Researcher: The target is a putative 4-hydroxy-4-methyl-2-oxoglutarate aldolase from Oscillospiraceae.

Target sequence: MDREFWMGPSFPQQPRELLNRLKSYGVCVVADALKGFNAMNGSIQPVVPGKCICGCAVTVRLHPGDNLLLHKAIESAQPGDILVLDTNSSYRRAVIGGIMSGAAFGKGIGGLVVDGAVRDVEELRAHGWPVFAAAVVPCAADSDGPGQLNHPISCGGVPVHPGDIILADDNGVAVIPPTWVEWVLEGCEKRHQSEARRMAEIRQGQLTSAAVLGKLEKLGL

Starting minibinder: SSTMATFPAALRKFLDYFFLKYGGLSGEEQLEYFRIEFGFFLRFLNYMKADHEEEDAEEEAEEALQ

Computed backbone of the complex, before any changes:
């Protein structure tokens, strides 16, 4: 989509029960179920530590050093939605600070994931509003556009489509397209059961898993 | 996993969700979004195949140690 200003259509919301199930597993278990596919890269870090969020993505593509469409996204997002920002590889100007995050928090927006920079981190932490960002810088963005809302973007090296499920905690951010969710949940449950079994084995003195031992033996190690 | 045995069901779910989002757009806009989202759906199918291979290897190792 090459339009300067674009607002894509709204997306179906996901059931709260589904989002809570994903949240209960946490980012690492979900990332294991995805084999590392759709986990954002390590530059995306929690600015407000200790938060775990899960919600539908409102995607925003911003012109470098600009935040106009972020203002529109805050106005249009539903409570519990997670704003996901593609800054078009710009990390020199913060796209959001304390004032805008106060507005987003006040509306009940579930959090922010930005492949870009933020500022006013003391205010962000005081609000307790979950923010995951690539950088913290003191310089503010302009608000002139162009940009797109609810359009497929890239964030943290991962494609993010409008309505995708965002799960984030101190370990990072995973992106789950709703059509994958059943397969992800199956993988999460299997991984969770395997972890429980492994912990029991470790308590009994088997410190290395059977799978790893088998691989080592096949290699003559 | 059972997901490999249900490929037609997975494709149907993709198409249903795609048109829930984009069904009101022009045909040109729908095609543009389809190229993006269907390409990604195909990548997901490859990860389903890899996931099945890992499960089989894990079961083999567990059985060898019983």
């Amino acid at each position: 989509m090459d339009r300067e200003f674009w607002m894509g259509p709204s997306f179906p919301q996901q059931p709260r029960e589904l989002l809570n199930r994903l949240k209960s597993y946490g980012v690492c278990v979900v990332a294991d179920a995805l084999k590392g596919f759709n986990a954002m890269n390590g530059s995306i870090q929690p600015v407000v530590p200790g938060k775990c969020i899960c919600g539908c993505a409102v995607t925003v593509r911003l012109h470098p050093g600009d935040n106009l469409l972020l203002h529109k996204a805050i106005e249009s997002a539903q409570p519990g939605d997670i704003l996901v920002l593609d800054t078009n590889s710009s990390y020199r100007r913060a796209v959001i600070g304390g004032i805008m995050s106060g507005a987003a928090f006040g509306k009940g927006i579930g959090g922010l994931v930005v492949d870009g920079a933020v500022r006013d981190v003391e205010e962000l932490r005081a609000h307790g509003w979950p923010v995951f960002a690539a950088a913290v810088v003191p310089c503010a963005a302009d608000s002139d556009g162009p940009g797109q809302l609810n359009h497929p973007i890239s964030c943290g090296g991962v494609p993010v489509h409008p309505g995708d499920i965002i799960l984030a905690d101190d370990n990072g951010v995973a992106v789950i397209p709703p059509t994958w969710v059943e397969w992800v949940l199956e993988g999460c449950e299997k991984r969770h059961q395997s972890e429980a079994r492994r912990m029991a084995e470790i308590r009994q003195g088997q410190l290395t898993s059977a799978a790893v031992l088998g691989k080592l033996e096949k290699l003559g190690l | 996993s059972s997901t490999m045995a249900t490929f037609p069901a997975a494709l149907r779910k993709f198409l249903d969700y795609f048109f829930l989002k984009y069904g009101g757009l022009s045909g040109e806009e729908q095609l543009e979004y389809f190229r993006i989202e269907f390409g990604f759906f195909l990548r997901f199918l490859n990860y389903m195949k890899a996931d099945h291979e890992e499960e089989d290897a894990e079961e083999e190792a567990e059985e060898a140690l019983q």

Modeller: All structures and binding changes here are computed predictions, unconfirmed by measurement.

Researcher: The first mutant combines F44L, E54H and L65I in the binder's second helix. What do those positions touch?

Modeller: F44 rests against target W180 and W183, while E54 and L65 only graze target K35 and A210, respectively. Predicted binding is greatly reduced, with no reliable bound arrangement. Losing an aromatic ring beside the tryptophans is a plausible cause, but the three substitutions cannot be separated.

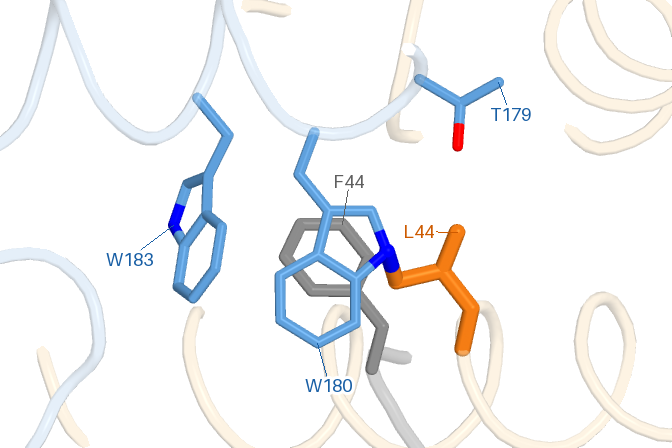
F44L, with the old side chain gray, the new one orange, and target T179, W180 and W183 blue. Each close-up shows one of several predicted models, with close polar atoms joined by dashes; the description keeps to bonds found in a majority of the models.

Researcher: What about L25Q, in the loop between the helices?

Modeller: L25 lies against target P9. Computed binding goes down sharply from the reference, still the starting design, and the binder's placement becomes uncertain. A polar amide probably covers the proline ring less well than leucine does.

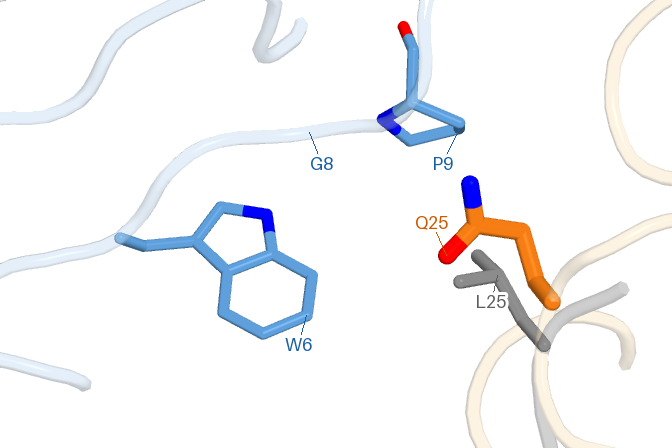
L25Q overlaid on the reference pose, near target W6, G8 and P9.

Researcher: How does F40I fare?

Modeller: F40, in the second helix, sits among target F37, N38, P159, H161 and W180. The substitution is predicted to be very damaging, and no dependable complex emerges. Isoleucine is also hydrophobic, so the site likely needs the reach and flat face of the ring.

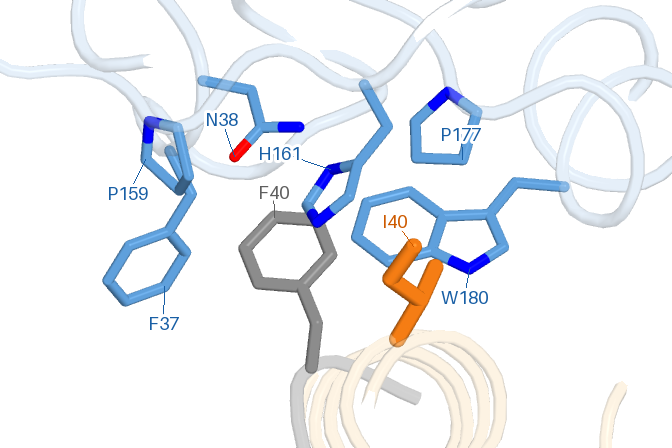
F40I amid target F37, N38, P159, H161 and W180.

Researcher: And Y22A, in the first helix?

Modeller: Y22 also touches target P9. Alanine is expected to hurt badly. Its contacts cannot be read with confidence, but aromatic rings stack well on proline, and a methyl group presumably leaves that surface uncovered.

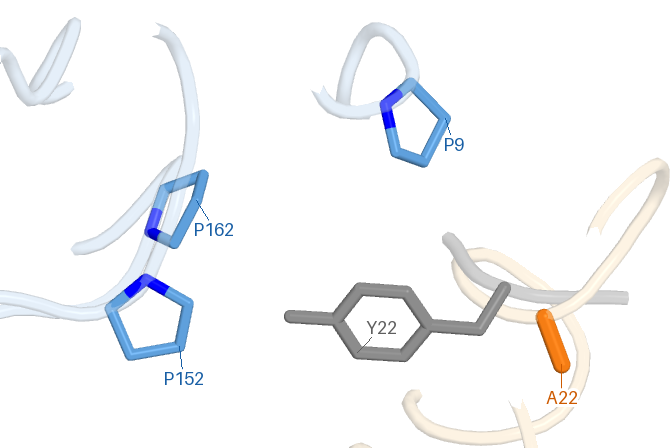
Y22A overlaid on the reference pose, with target P9, P152 and P162.

Researcher: What does A10V do in the same helix?

Modeller: A10 just brushes target W183. Computed binding falls steeply, leaving no trustworthy pose. Valine branches close to the backbone and favors helices less than alanine, so crowding or a less stable helix could be responsible.

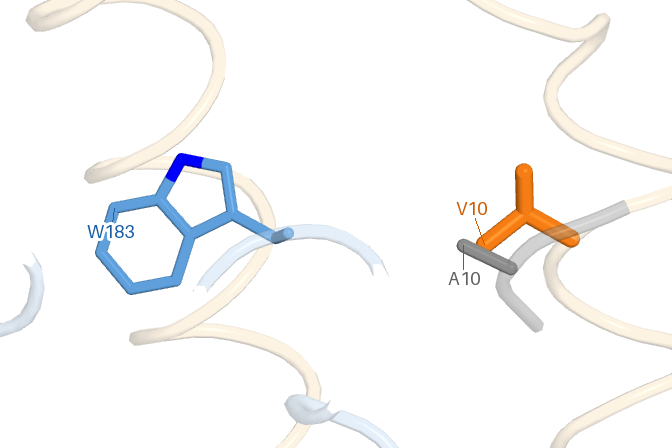
A10V beside target W183.

Researcher: What happens with Y47H?

Modeller: Y47, on the second helix, lies against target K35 and F37. Predicted binding is much reduced, and the bound geometry is unresolved. The smaller, more polar histidine may cover that patch less well, at a cost this particular reference cannot absorb.

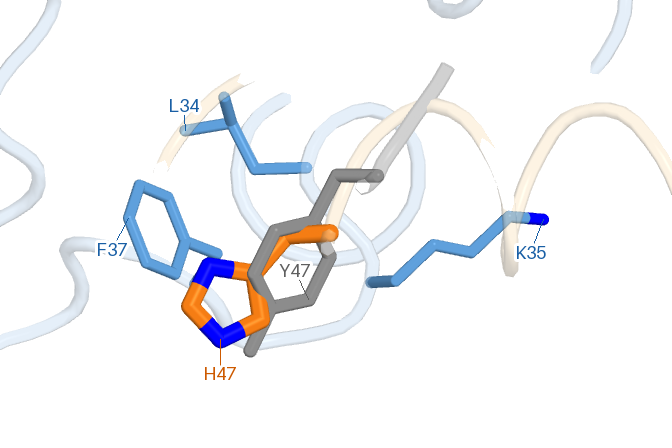
Y47H superimposed on the reference pose, near target L34, K35 and F37.

Researcher: Suppose T3W, A10W and K13Y come together.

Modeller: T3, in the opening loop, contacts target W183, which A10 grazes, and K13 in the first helix forms a salt bridge with target E182. The combination is predicted to be severely damaging, with no credible placement. Three bulky rings may overcrowd this area, and tyrosine cannot keep the charge pair, but no single substitution can be blamed.

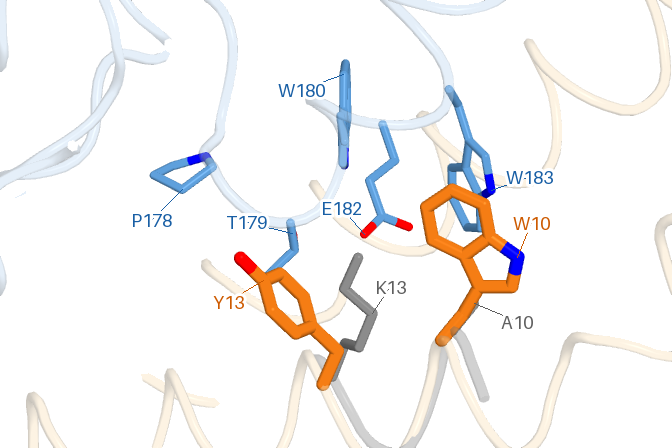
K13Y and A10W overlaid on the reference pose, with target T179, W180, E182 and W183.

Researcher: How about K21V?

Modeller: From the first helix, K21 leans on target F11 and hydrogen-bonds to the backbone of target P162. Valine is expected to hurt greatly. The resulting pose is unreliable, but a short side chain with no hydrogen-bond donor probably cannot do both jobs.

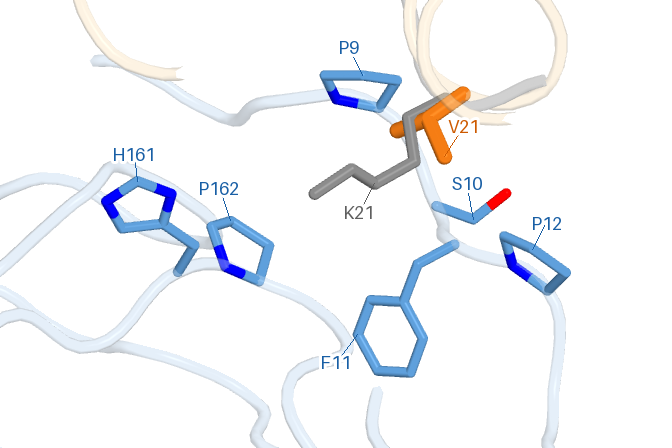
K21V near target F11, P12, H161 and P162.

Researcher: What of E37Q, R43M and E55W, all in the second helix?

Modeller: E37 meets target H161, R43 meets target F37, and E55 makes a salt bridge with target K190. Computed binding goes far down, without a convincing complex. Removing three charges may upset electrostatic pairing, though each one's share is unknown. The starting design remains the reference.

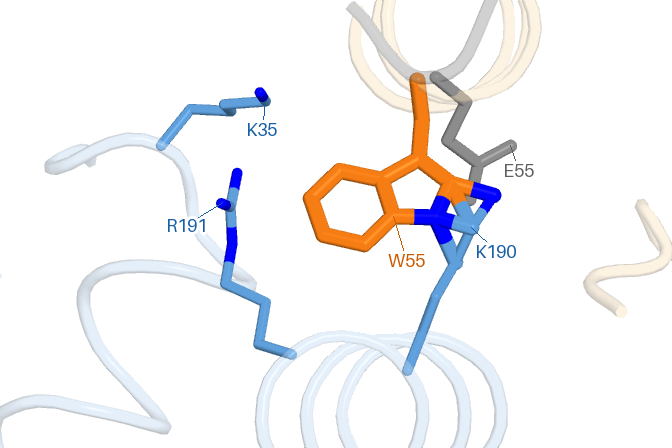
E55W with target K35, K190 and R191.

Researcher: What does A9E do?

Modeller: A9, in the first helix, has no persistent contact with the target. Predicted binding is improved, and this mutant becomes the reference. E9 makes no lasting contact either, but binder E29 now reaches target M1, and binder F41 and L45 reach target W180. Meanwhile, binder F40 leaves W180 and F44 leaves target W183. The effect seems indirect, perhaps through charge or helix positioning, and the contacts do not settle it.

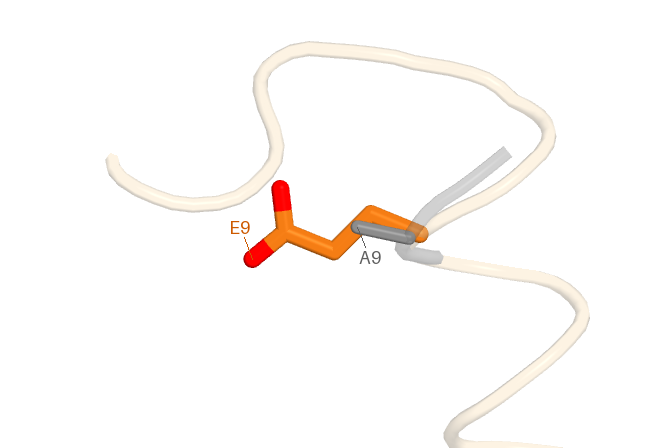
A9E, with no target residue near enough to draw.

Researcher: With E9 carried forward, how does A5P fare?

Modeller: A5 sits in the opening loop without a stable target partner. Proline is predicted to be advantageous and joins the reference. P5 nestles against target W180 and W183. Binder K13 gains target T179, M48 gains target F37, and E55 pairs with target K190, while binder F41 and H52 lose W180 and W183, respectively. Proline likely stiffens the loop while offering a nonpolar ring to the tryptophans.

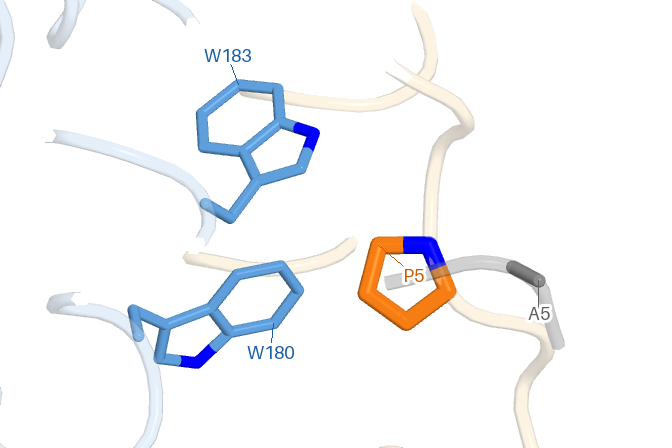
A5P beside target W180 and W183.

Researcher: And R12K, L45Y and D51A on top of that?

Modeller: R12, in the first helix, has no regular target contact. In the second, L45 touches target W180 and D51 touches target K35. Computed binding goes up, so all three enter the reference.

K12 stays free of the target, while Y45 and A51 keep the same partners. Binder T3, K13 and M48 gain target G187, W183 and W180, respectively, while binder M4, F40 and M48 lose target W183, P177 and F37. Tyrosine may give W180 a broader face, and alanine may steady the helix, but the gain belongs to the set.

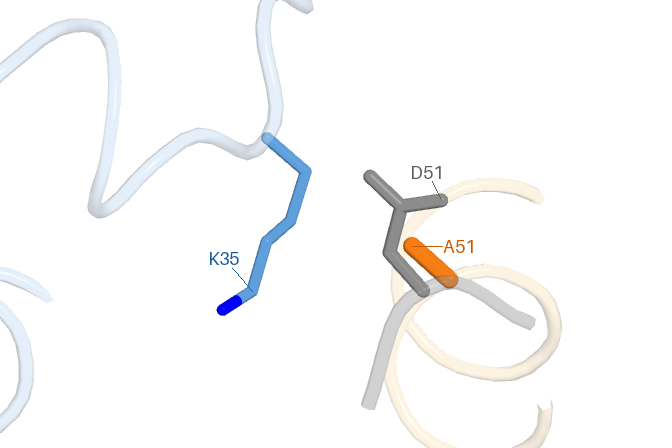
D51A next to target K35.

Researcher: What follows from combining T3S, L20E and Y47H?

Modeller: In this reference, T3 touches target E186 and G187, and L20 in the first helix touches target P12. Y47 contacts target K35 and F37 and hydrogen-bonds to the K35 backbone. Predicted binding is essentially unchanged, so the reference stays.

S3 makes a backbone hydrogen bond to target W183, E20 still meets P12, and H47 preserves the tyrosine's contacts. Binder Y33 shifts from target H151 toward W6 and the N150 backbone. Y47H alone is predicted to be very damaging in the starting design, so either the stronger modelled interface now cushions it or the accompanying substitutions compensate.

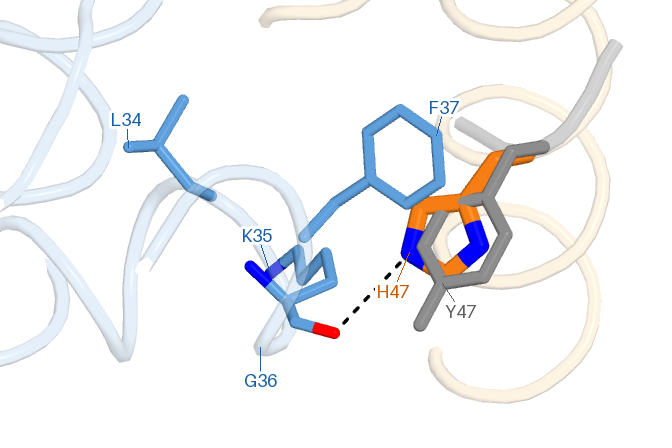
Y47H with target L34, K35, G36 and F37.

Researcher: How does I36Y compare?

Modeller: I36, in the second helix, rests on target P152. Tyrosine is predicted to be tolerated, with no clear gain, and is not kept. Y36 retains P152, adds target H151 and hydrogen-bonds to the backbone of target M1. Binder Y33, however, gives up H151 while gaining contact with target W6 and the N150 backbone. The exchanges may roughly cancel.

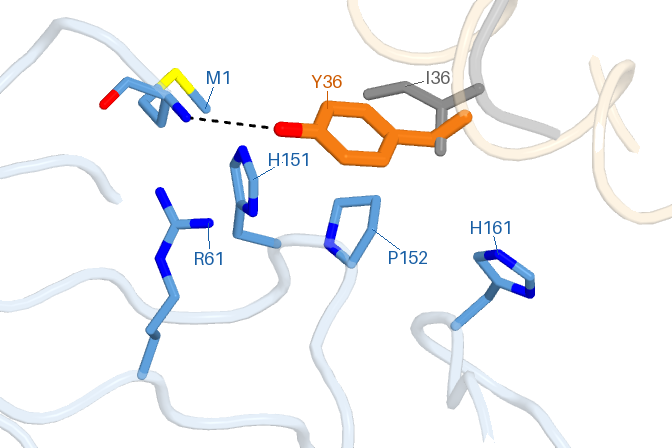
I36Y near target M1, H151 and P152.

Researcher: What about E29D?

Modeller: E29, early in the second helix, touches target M1. Computed binding stays about level, and the reference keeps glutamate. D29 forms a salt bridge with target R3 instead. Exposed charge pairs compete with water, which may explain why the trade brings so little.

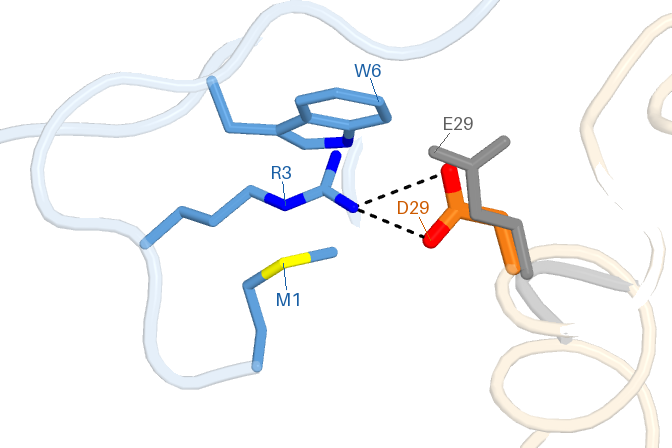
E29D with target M1, R3 and W6.

Researcher: And K21R, Y47R and H52D together?

Modeller: K21 contacts target F11 and the P162 backbone, Y47 holds target K35 and F37, and H52 in the second helix also touches K35. Predicted binding is reduced, and the reference stands.

R21 lies against F11 and P162 but now hydrogen-bonds to the backbone of target P9 and S10. R47 keeps only F37, and D52 scarcely reaches K35. Binder A10, K13 and Y33 lose target W180, T179 and P152, respectively, although binder E37 gains a hydrogen bond to target H161 and M48 regains F37. A looser hold around K35 is a plausible cause, though none of these substitutions is isolated.

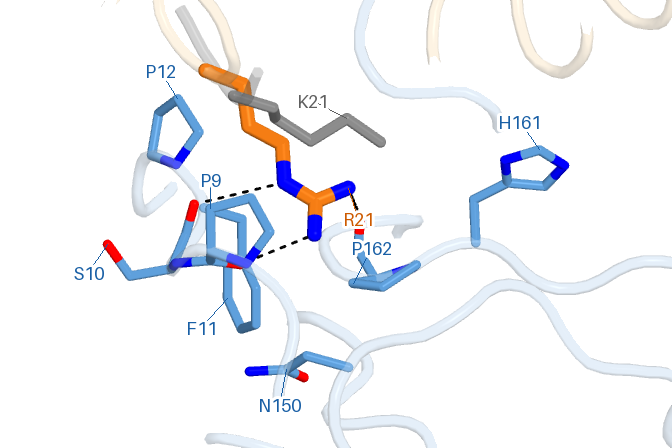
K21R near target P9, S10, F11 and P162.

Researcher: Which design ranks best overall?

Modeller: The one carrying A5P, A9E, R12K, L45Y and D51A. Its predicted binding is greatly improved over the start, and its interface is modelled with confidence.

Final sequence: SSTMPTFPEALKKFLDYFFLKYGGLSGEEQLEYFRIEFGFFLRFYNYMKAAHEEEDAEEEAEEALQ

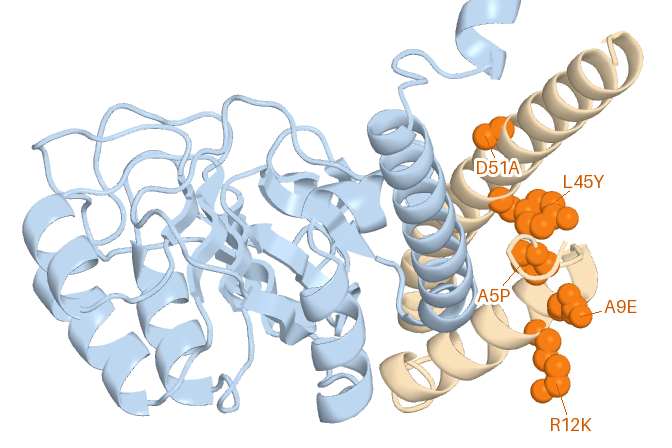
The final complex, with the target pale blue, the binder pale orange, and side chains that differ from the start as orange spheres.

Researcher: What does this target want from a binder?

Modeller: The predictions favor rings and nonpolar side chains over its prolines and aromatic residues. Binder F40 suits the site around target F37, P159 and H161, while Y22 and L25 cover target P9. A long hydrogen-bond donor, binder K21, spans target F11 and the P162 backbone. Around target W180 and W183, they favor proline at binder position 5 and a small alanine at 10. Aromatic F44 and Y45 also meet W180, though their evidence comes from combined substitutions. Tyrosine at 47 is the safer choice against target K35 and F37, and glutamate at 9 appears to help indirectly. Binder Y17 and Y33 cover target P12 and P152, respectively, but are never varied.

The predictions argue against shrinking the side chains at 21, 22 and 40, making 25 polar, enlarging 10, or changing several K35 contacts to charged residues at once. Positions 29 and 36 allow some freedom, but a new salt bridge or hydrogen bond there need not improve computed binding.